Client: What chemical problem does this site on the Streptomyces anti-sigma factor antagonist pose for a nanobody?

Consultant: It mixes hydrophobic side chains with charges of both signs, across helices, strands and loops. Covering such a surface displaces water, which is favourable for oily groups but costly for polar ones left without a partner. All the structures and binding effects we discuss are computed predictions, not laboratory measurements.

Client: The target sequence is: MTGNRPDPEGHTELDVRTGRPTPDSRLITVSGELDRGTRDRFDRVARAVLAERPATVLVELSGTGFIDSSGLTSLINAYRTALQTGVRLALVAPSEPVARILALTGIDQVIDSYPTSGAALHA

The starting nanobody is: EVQLVESGGGLVQPGRSLTLSCAASGFTSSATLMGWYRQAPGKQRELVAAIKGGFIDYADSVKGRFTISRDNAKNSIYLQMNSLRPEDTALYYCAARAARLPRKLYWGQGTQVTVSS

In silico complex, binder last:
């Protein structure tokens, strides 16, 4: 005897939006939790944006409240893809919990981070 | 402005080793991204190895065989290529990211590496 599934999912969704703050840059805004269950959405968007080979890609993380090891792998893979294509990739405004994880793992030594998109574009 | 001068290419037999050098001038530091890319006939340019501060990344095809290093005193990077294979045949480019906007990669002229019997 199978019971009915619960109603809506009990997992956190990830919202990933793109923008173009300047003619030669792209902005990826990530909101929610970036983890094993949600990373595919980020990976797909990042791959598409990086394939355009803009001069700069910014990943804005102010709305990202949590990131696990799978999400960190997605960020590193995006950075590696940027290296392969000559694109500059940087992070913008990681939330306090995400910034702490980036520091603990040493990823903040690899991927430059800025408090605003403007600072990143003028750096 | 960044200027890059590569050297060390040549013709070698499979299984042998070769060291490429790239001297950089201009505004570079250990925090500046530098690296080696290569382009084989009929293929797109691909990353071989990159170095930025303590971060180093290699293409999967060269991991374990190639080693990138940086000498800050000489403002130079090197690529030690061991166990060379015919598929490593390519024009090898040194690259460095500019210190100012736009922060694109600057390229050297390239040095040819040919691995054949």
């Amino acid at each position: 005897m199978t019971g009915n599934r619960p109603d809506p999912e009990g997992h956190t969704e990830l919202d990933v939006r793109t923008g173009r703050p300047t003619p030669d840059s792209r902005l990826i805004t990530v909101s929610g939790e970036l983890d094993r269950g949600t990373r595919d959405r980020f990976d797909r968007v990042a791959r598409a944006v990086l394939a355009e080979r803009p001069a700069t890609v910014l990943v804005e993380l102010s709305g990202t409240g949590f990131i696990d090891s799978s999400g960190l792998t997605s960020l590193i893979n995006a950075y590696r893809t940027a290296l392969q294509t000559g694109v500059r990739l940087a992070l913008v405004a990681p939330s306090e919990p995400v910034a702490r994880i980036l520091a603990l793992t040493g990823i903040d030594q690899v991927i430059d981070s800025y408090p605003t998109s403007g600072a990143a574009l003028h750096a | 402005e960044v200027q890059l001068v590569e050297s060390g290419g040549g013709l070698v037999q499979p299984g042998r080793s070769l060291t490429l050098s790239c001297a950089a001038s201009g505004f570079t530091s250990s925090a500046t991204l530098m690296g080696w890319y290569r382009q084989a006939p009929g293929k797109q340019r691909e990353l071989v190895a990159a170095i930025k501060g303590g971060f180093i990344d290699y293409a999967d095809s060269v991991k374990g065989r190639f080693t990138i290093s940086r000498d800050n005193a000489k403002n130079s990077i090197y690529l030690q290529m061991n166990s060379l294979r015919p598929e490593d045949t390519a024009l090898y480019y040194c690259a460095a990211r500019a210190a100012r906007l736009p922060r694109k990669l600057y390229w050297g002229q390239g040095t040819q590496v040919t691995v054949s019997s």

Numbering runs sequentially along each chain, with no antibody scheme. Each round compares a variant with the incumbent, the best design so far. Is the binder mutation R103G tolerated without loss of affinity?

Consultant: Yes, and predicted affinity even improves, so R103G is carried forward. In CDR3, Arg103 lies against target Arg88 and Ala123 and hydrogen-bonds to the latter's backbone, but it brings like charges together. Glycine only grazes target Ala55, Thr56 and Arg88. Relief from crowding, and perhaps repulsion, seems to outweigh the lost contacts.

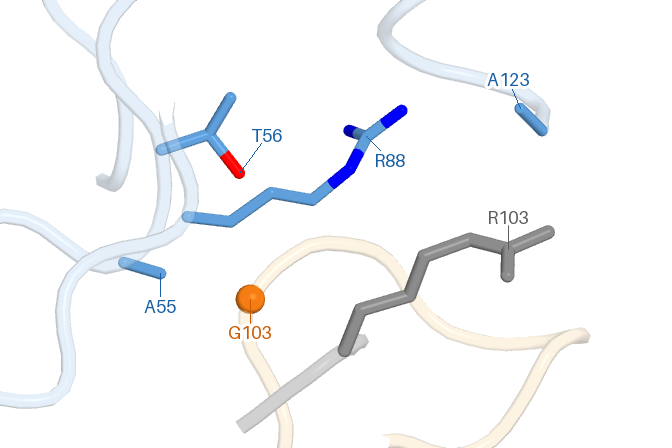
R103G is shown with the old side chain in gray, the new residue in orange, and target Ala55, Thr56, Arg88 and Ala123 in blue. Dashes in these pictures mark polar contacts in a single prediction; the text goes by what most predictions agree on, which may be fewer bonds.

Client: Pick the right word for the P102T variant's binding: stronger or weaker?

Consultant: Neither; it is predicted to be about equal, and the incumbent stays. Pro102 in CDR3 rests on target Arg88 and Ala123, whereas threonine just brushes Ala123. A new hydrogen bond from the backbone of binder Arg100 to target Tyr114 may compensate.

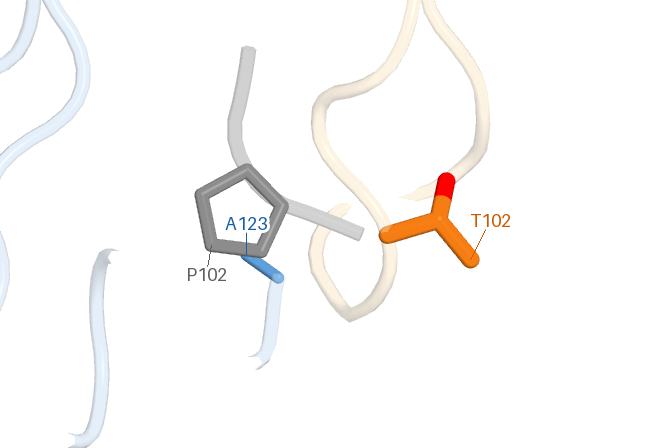
P102T is shown near target Ala123, with the old binder laid onto the new pose.

Client: Does D57W weaken the interaction between the binder and the target?

Consultant: Yes, the modelled interaction weakens greatly. Asp57 in CDR2 sits against target Arg80 and forms a salt bridge with it. Tryptophan removes the charge and adds a bulky ring, either of which could matter, but the variant cannot be placed reliably enough to read its contacts.

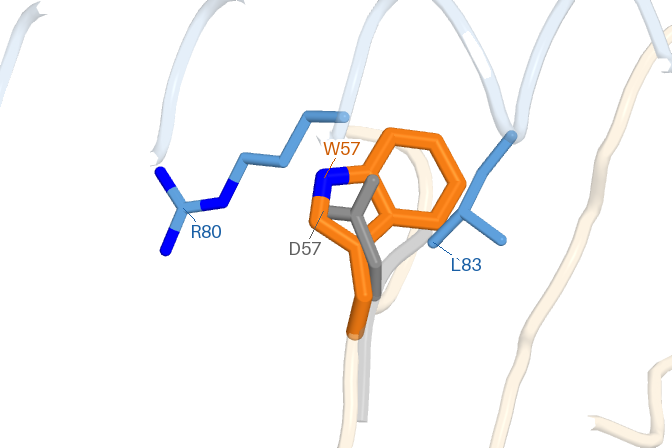
D57W is shown with target Arg80 and Leu83.

Client: Categorise K52H: affinity-enhancing, affinity-reducing, or affinity-neutral.

Consultant: Affinity-reducing, by prediction. Lys52 in CDR2 makes a salt bridge with target Asp112 and a hydrogen bond to the backbone of target Val110. The histidine variant has no dependable pose, but a shorter, mostly uncharged side chain would probably struggle to keep those links.

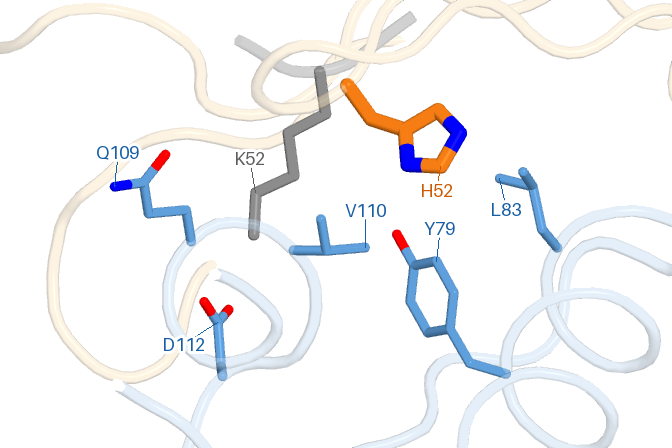
K52H is shown with target Tyr79, Leu83, Gln109, Val110 and Asp112.

Client: Is A98S tolerated without loss of affinity?

Consultant: Yes, and predicted affinity improves by a large margin, so A98S joins R103G in the incumbent. Neither alanine nor serine at this CDR3 position keeps a steady contact with the target, so the contacts do not explain the gain. The hydroxyl might influence the loop's shape, but that is conjecture.

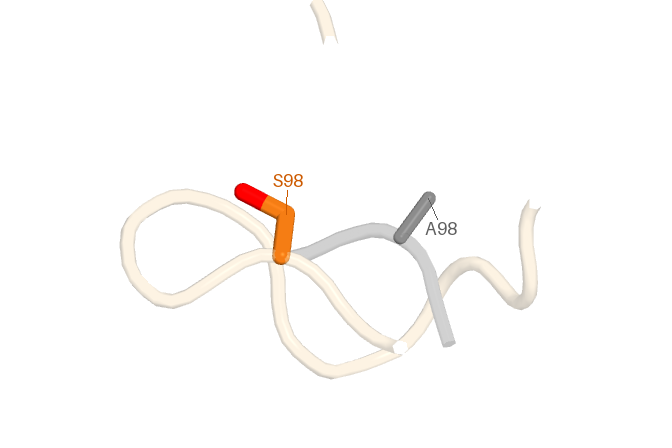
A98S is shown with no target residue close enough to be drawn.

Client: Which word fits binding with D57N: stronger or weaker?

Consultant: Much weaker, as modelled. Asparagine is close to aspartate in size and still lies against target Arg80, but the salt bridge is gone. Because shape changes so little, this round points to negative charge as the main contribution of binder Asp57.

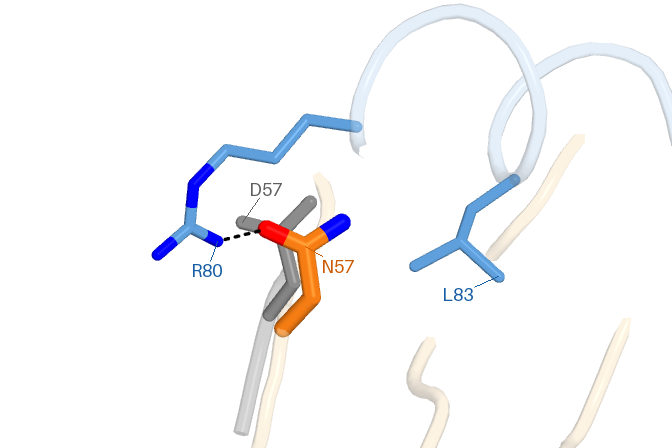
D57N is shown with target Arg80 and Leu83.

Client: Does R97Q weaken the interaction?

Consultant: Yes, it is predicted to weaken it. Arg97 in CDR3 leans on target Arg88 despite their like charges, while glutamine hardly reaches that residue. The contact made by the long arginine side chain appears to be worth more than the repulsion costs.

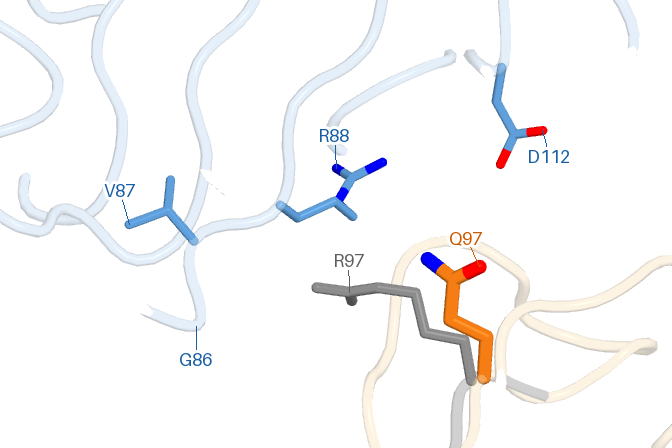
R97Q is shown with target Gly86, Val87, Arg88 and Asp112.

Client: Would you class K52P as enhancing, reducing or neutral for affinity?

Consultant: Strongly reducing, in the prediction. Binder Lys52 lies against target Val110, bonds to its backbone and pairs with target Asp112. Proline has neither a charge nor a hydrogen-bond donor, and it may also distort the CDR2 backbone. No trustworthy arrangement of the complex emerges.

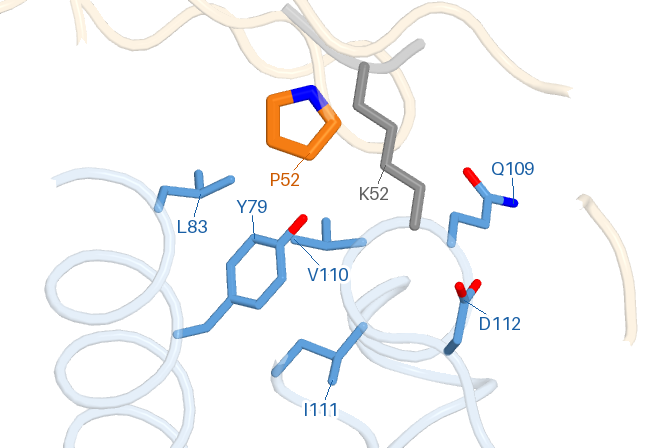
K52P is shown with target Tyr79, Leu83, Gln109, Val110, Ile111 and Asp112.

Client: Can the binder take D57H without losing affinity?

Consultant: No, a large loss is predicted. Histidine stays in contact with target Arg80 and adds a hydrogen bond to target Gln84, but it gives up aspartate's salt bridge. The new bond is apparently a poor substitute for the charge pair.

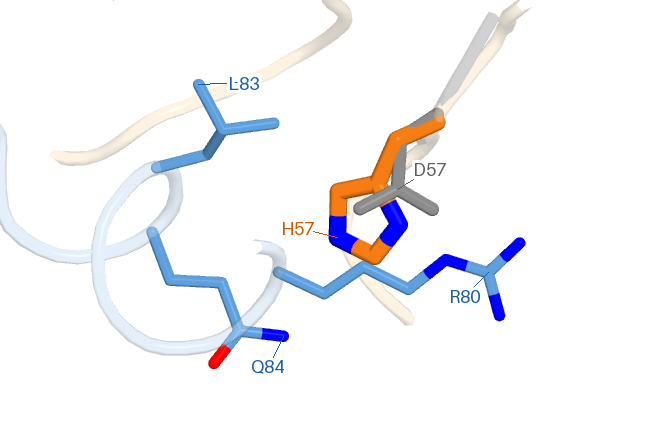
D57H is shown with target Arg80, Leu83 and Gln84.

Client: Stronger or weaker: which describes binding with G103A?

Consultant: Weaker, by prediction. Binder Gly103 only skims target Arg88 and Ala123, while alanine settles against Arg88. More contact need not help: even a methyl group may crowd this spot, or the loop may need backbone angles that glycine adopts more easily.

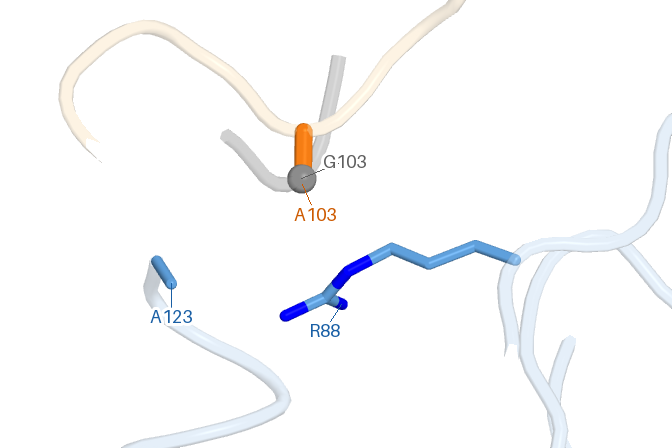
G103A is shown with target Arg88 and Ala123.

Client: Does F55L loosen the binder's hold on the target?

Consultant: Yes, the computed interaction is far weaker. Phe55 in CDR2 nestles against target Tyr79, Leu83 and Val110, a hydrophobic patch formed by helical residues. Leucine is also hydrophobic but lacks the broad, flat ring that presumably spans the patch. Its own contacts are unknown because the variant's placement is uncertain.

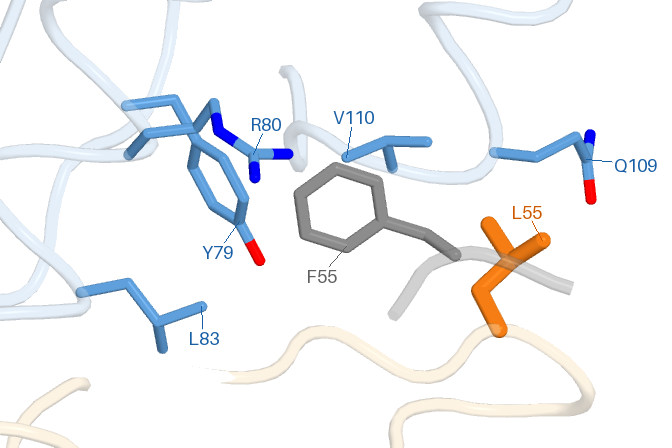
F55L is shown with target Tyr79, Arg80, Leu83, Gln109 and Val110.

Client: Categorise K52N: affinity-enhancing, affinity-reducing, or affinity-neutral.

Consultant: Affinity-reducing, and the predicted drop is large. Asparagine can donate hydrogen bonds, but it is short and neutral, and the variant has no reliable pose. Taken with histidine and proline, it suggests that binder Lys52 needs its reach and positive charge to engage target Val110 and Asp112.

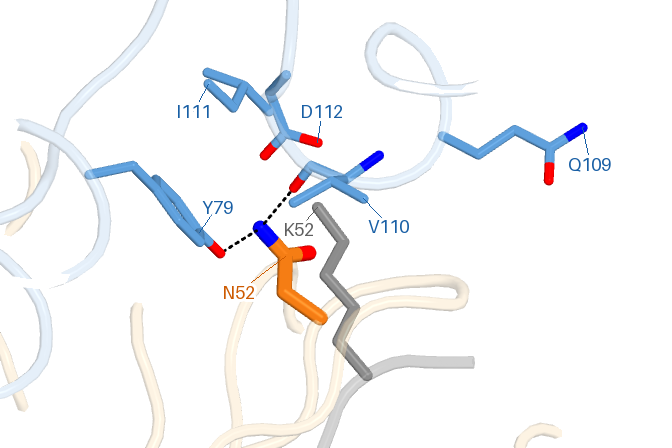
K52N is shown with target Tyr79, Gln109, Val110, Ile111 and Asp112.

Client: Is F55V tolerated without loss of affinity?

Consultant: No, predicted affinity falls steeply. Valine is smaller still than leucine and probably cannot cover target Tyr79, Leu83 and Val110 as phenylalanine does, though the complex is again too uncertain to inspect. Hydrophobic character alone seems insufficient here.

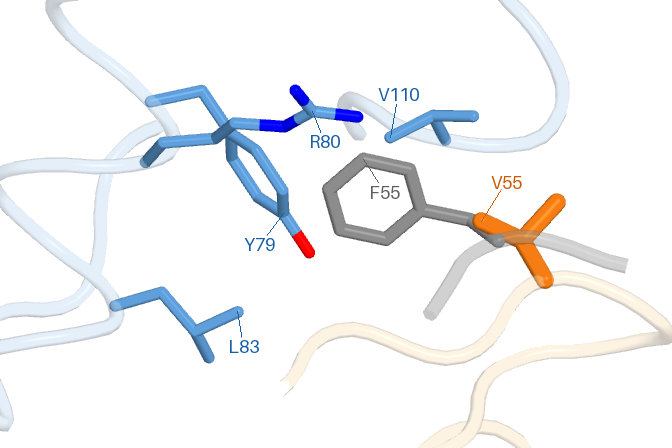
F55V is shown with target Tyr79, Arg80, Leu83 and Val110.

Client: Pick the word for the L101N variant's binding: stronger or weaker?

Consultant: Stronger, as modelled, so the incumbent now carries A98S+L101N+R103G. Just before this mutation, Leu101 in CDR3 has no lasting contact with the target, and asparagine merely brushes target Ala123. A polar residue may suit a position with little to bury against, but so faint a contact explains little.

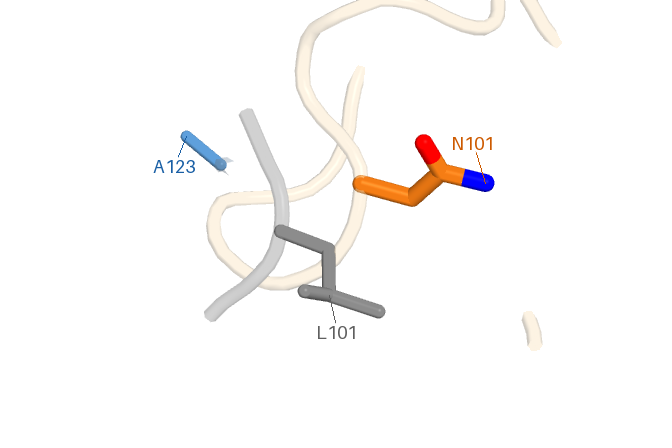
L101N is shown with target Ala123.

Client: Does G103P weaken the interaction?

Consultant: Yes, severely, according to the prediction. Binder Gly103 makes only glancing contact with target Thr56 and Arg88, whereas proline presses on target Arg88 and Tyr114. Elsewhere, binder Lys52 stops resting against target Val110, and binder Arg97 loses its hydrogen bond to the backbone of target Gly86. The rigid ring may shift how the whole binder sits.

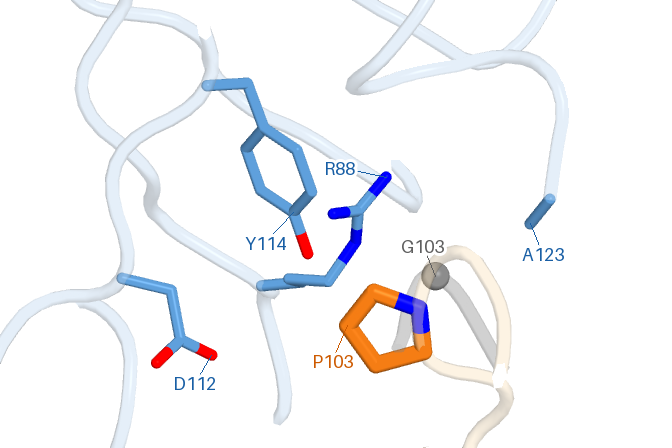
G103P is shown with target Arg88, Asp112, Tyr114 and Ala123, with the old binder laid onto the new pose.

Client: Where does R97T belong: enhancing, reducing or neutral for affinity?

Consultant: Reducing, by a wide computed margin. Binder Arg97 bonds to the backbone of target Gly86 and lies along target Arg88, while threonine holds no steady contact.

Other contacts rearrange too. Binder Tyr37, Leu47 and Ala50 gain contacts with target Gly86, Gln84 and Leu83 respectively, and binder Lys63 is no longer near the like charge of target Arg80. However, binder Lys52 loses its hydrogen bond to target Val110, and binder Asp57 its close fit against Arg80. The gains apparently cannot cover the losses.

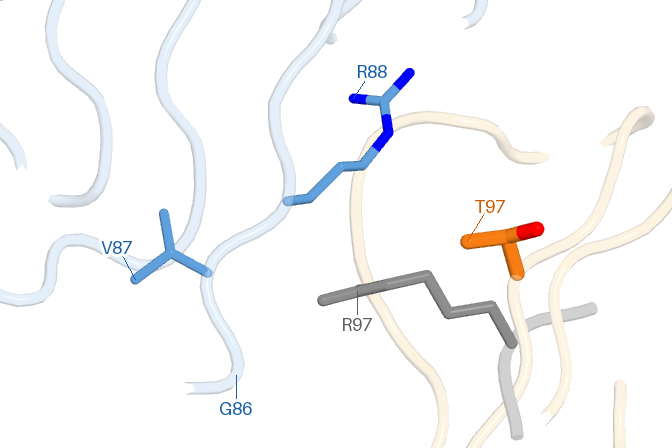
R97T is shown with target Gly86, Val87 and Arg88.

Client: Is R97Q tolerated on the present incumbent, which includes L101N?

Consultant: No, and this time the predicted loss of affinity is large. Glutamine keeps neither the contact with target Arg88 nor the hydrogen bond to target Gly86. Binder Arg97 lacks that bond in the earlier R97Q round, which may be why the same mutation costs more here.

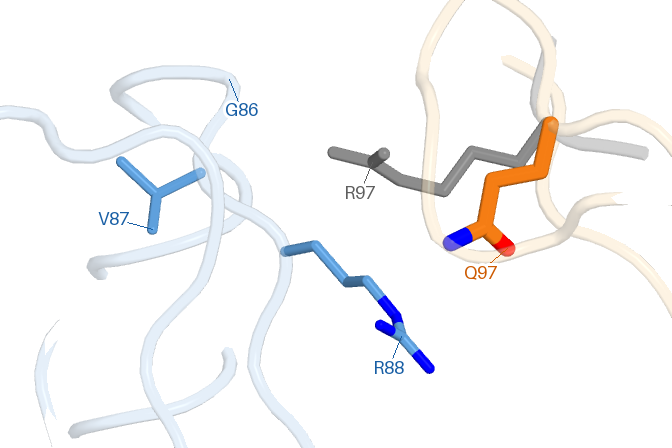
R97Q is shown beside target Gly86, Val87 and Arg88.

Client: Is binding stronger or weaker with G103E?

Consultant: Weaker, in the prediction. Where glycine scarcely meets target Thr56 and Arg88, glutamate lies against Arg88 and forms a salt bridge with it. Since arginine, alanine, proline and glutamate all fare worse than glycine, small size or backbone freedom probably matters more here than a complementary charge.

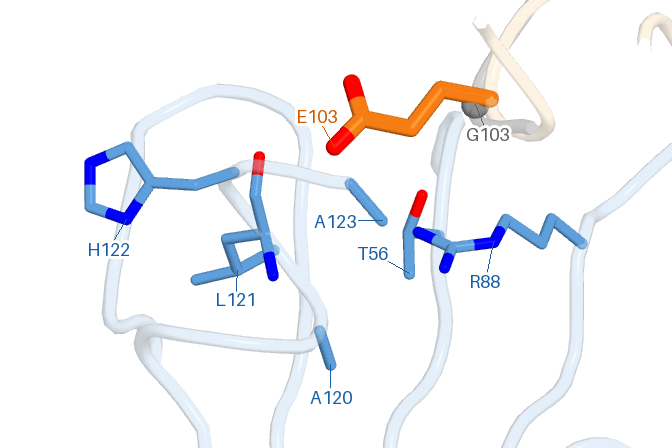
G103E is shown with target Thr56, Arg88, Ala120, Leu121, His122 and Ala123.

Client: Which design comes out best overall?

Consultant: The variant with A98S+L101N+R103G. It is predicted to bind far better than the start, and its interface is modelled with confidence. Its sequence is: EVQLVESGGGLVQPGRSLTLSCAASGFTSSATLMGWYRQAPGKQRELVAAIKGGFIDYADSVKGRFTISRDNAKNSIYLQMNSLRPEDTALYYCAARSARNPGKLYWGQGTQVTVSS

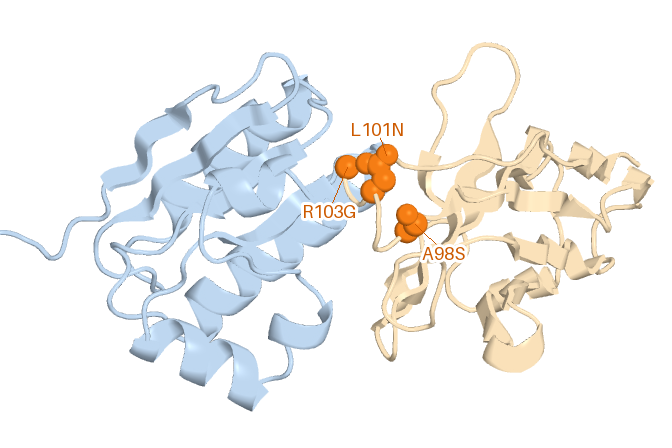
The whole final complex is shown with the target in pale blue, the binder in pale orange and the side chains that differ from the start as orange spheres.

Client: What does this target want from a binder?

Consultant: The predictions favour a CDR2 that matches both the hydrophobic patch and the nearby charges. That means an aromatic ring, Phe55, against target Tyr79, Leu83 and Val110; a long positive side chain, Lys52, for target Asp112 and the Val110 backbone; and a negative one, Asp57, for target Arg80. Binder Leu33, Tyr37 and Leu47 also gather around target Leu83, though no round tests them.

In CDR3, they favour Arg97 reaching target Gly86 and Arg88, with glycine at binder position 103. Serine is preferred to alanine at 98 and asparagine to leucine at 101, for reasons the contacts leave open, while proline and threonine do about equally well at 102.

They argue against removing the binder's charge at 52 or 57, trading the ring at 55 for a smaller aliphatic group, shortening Arg97, or adding a side chain at 103, even one that offers a salt bridge.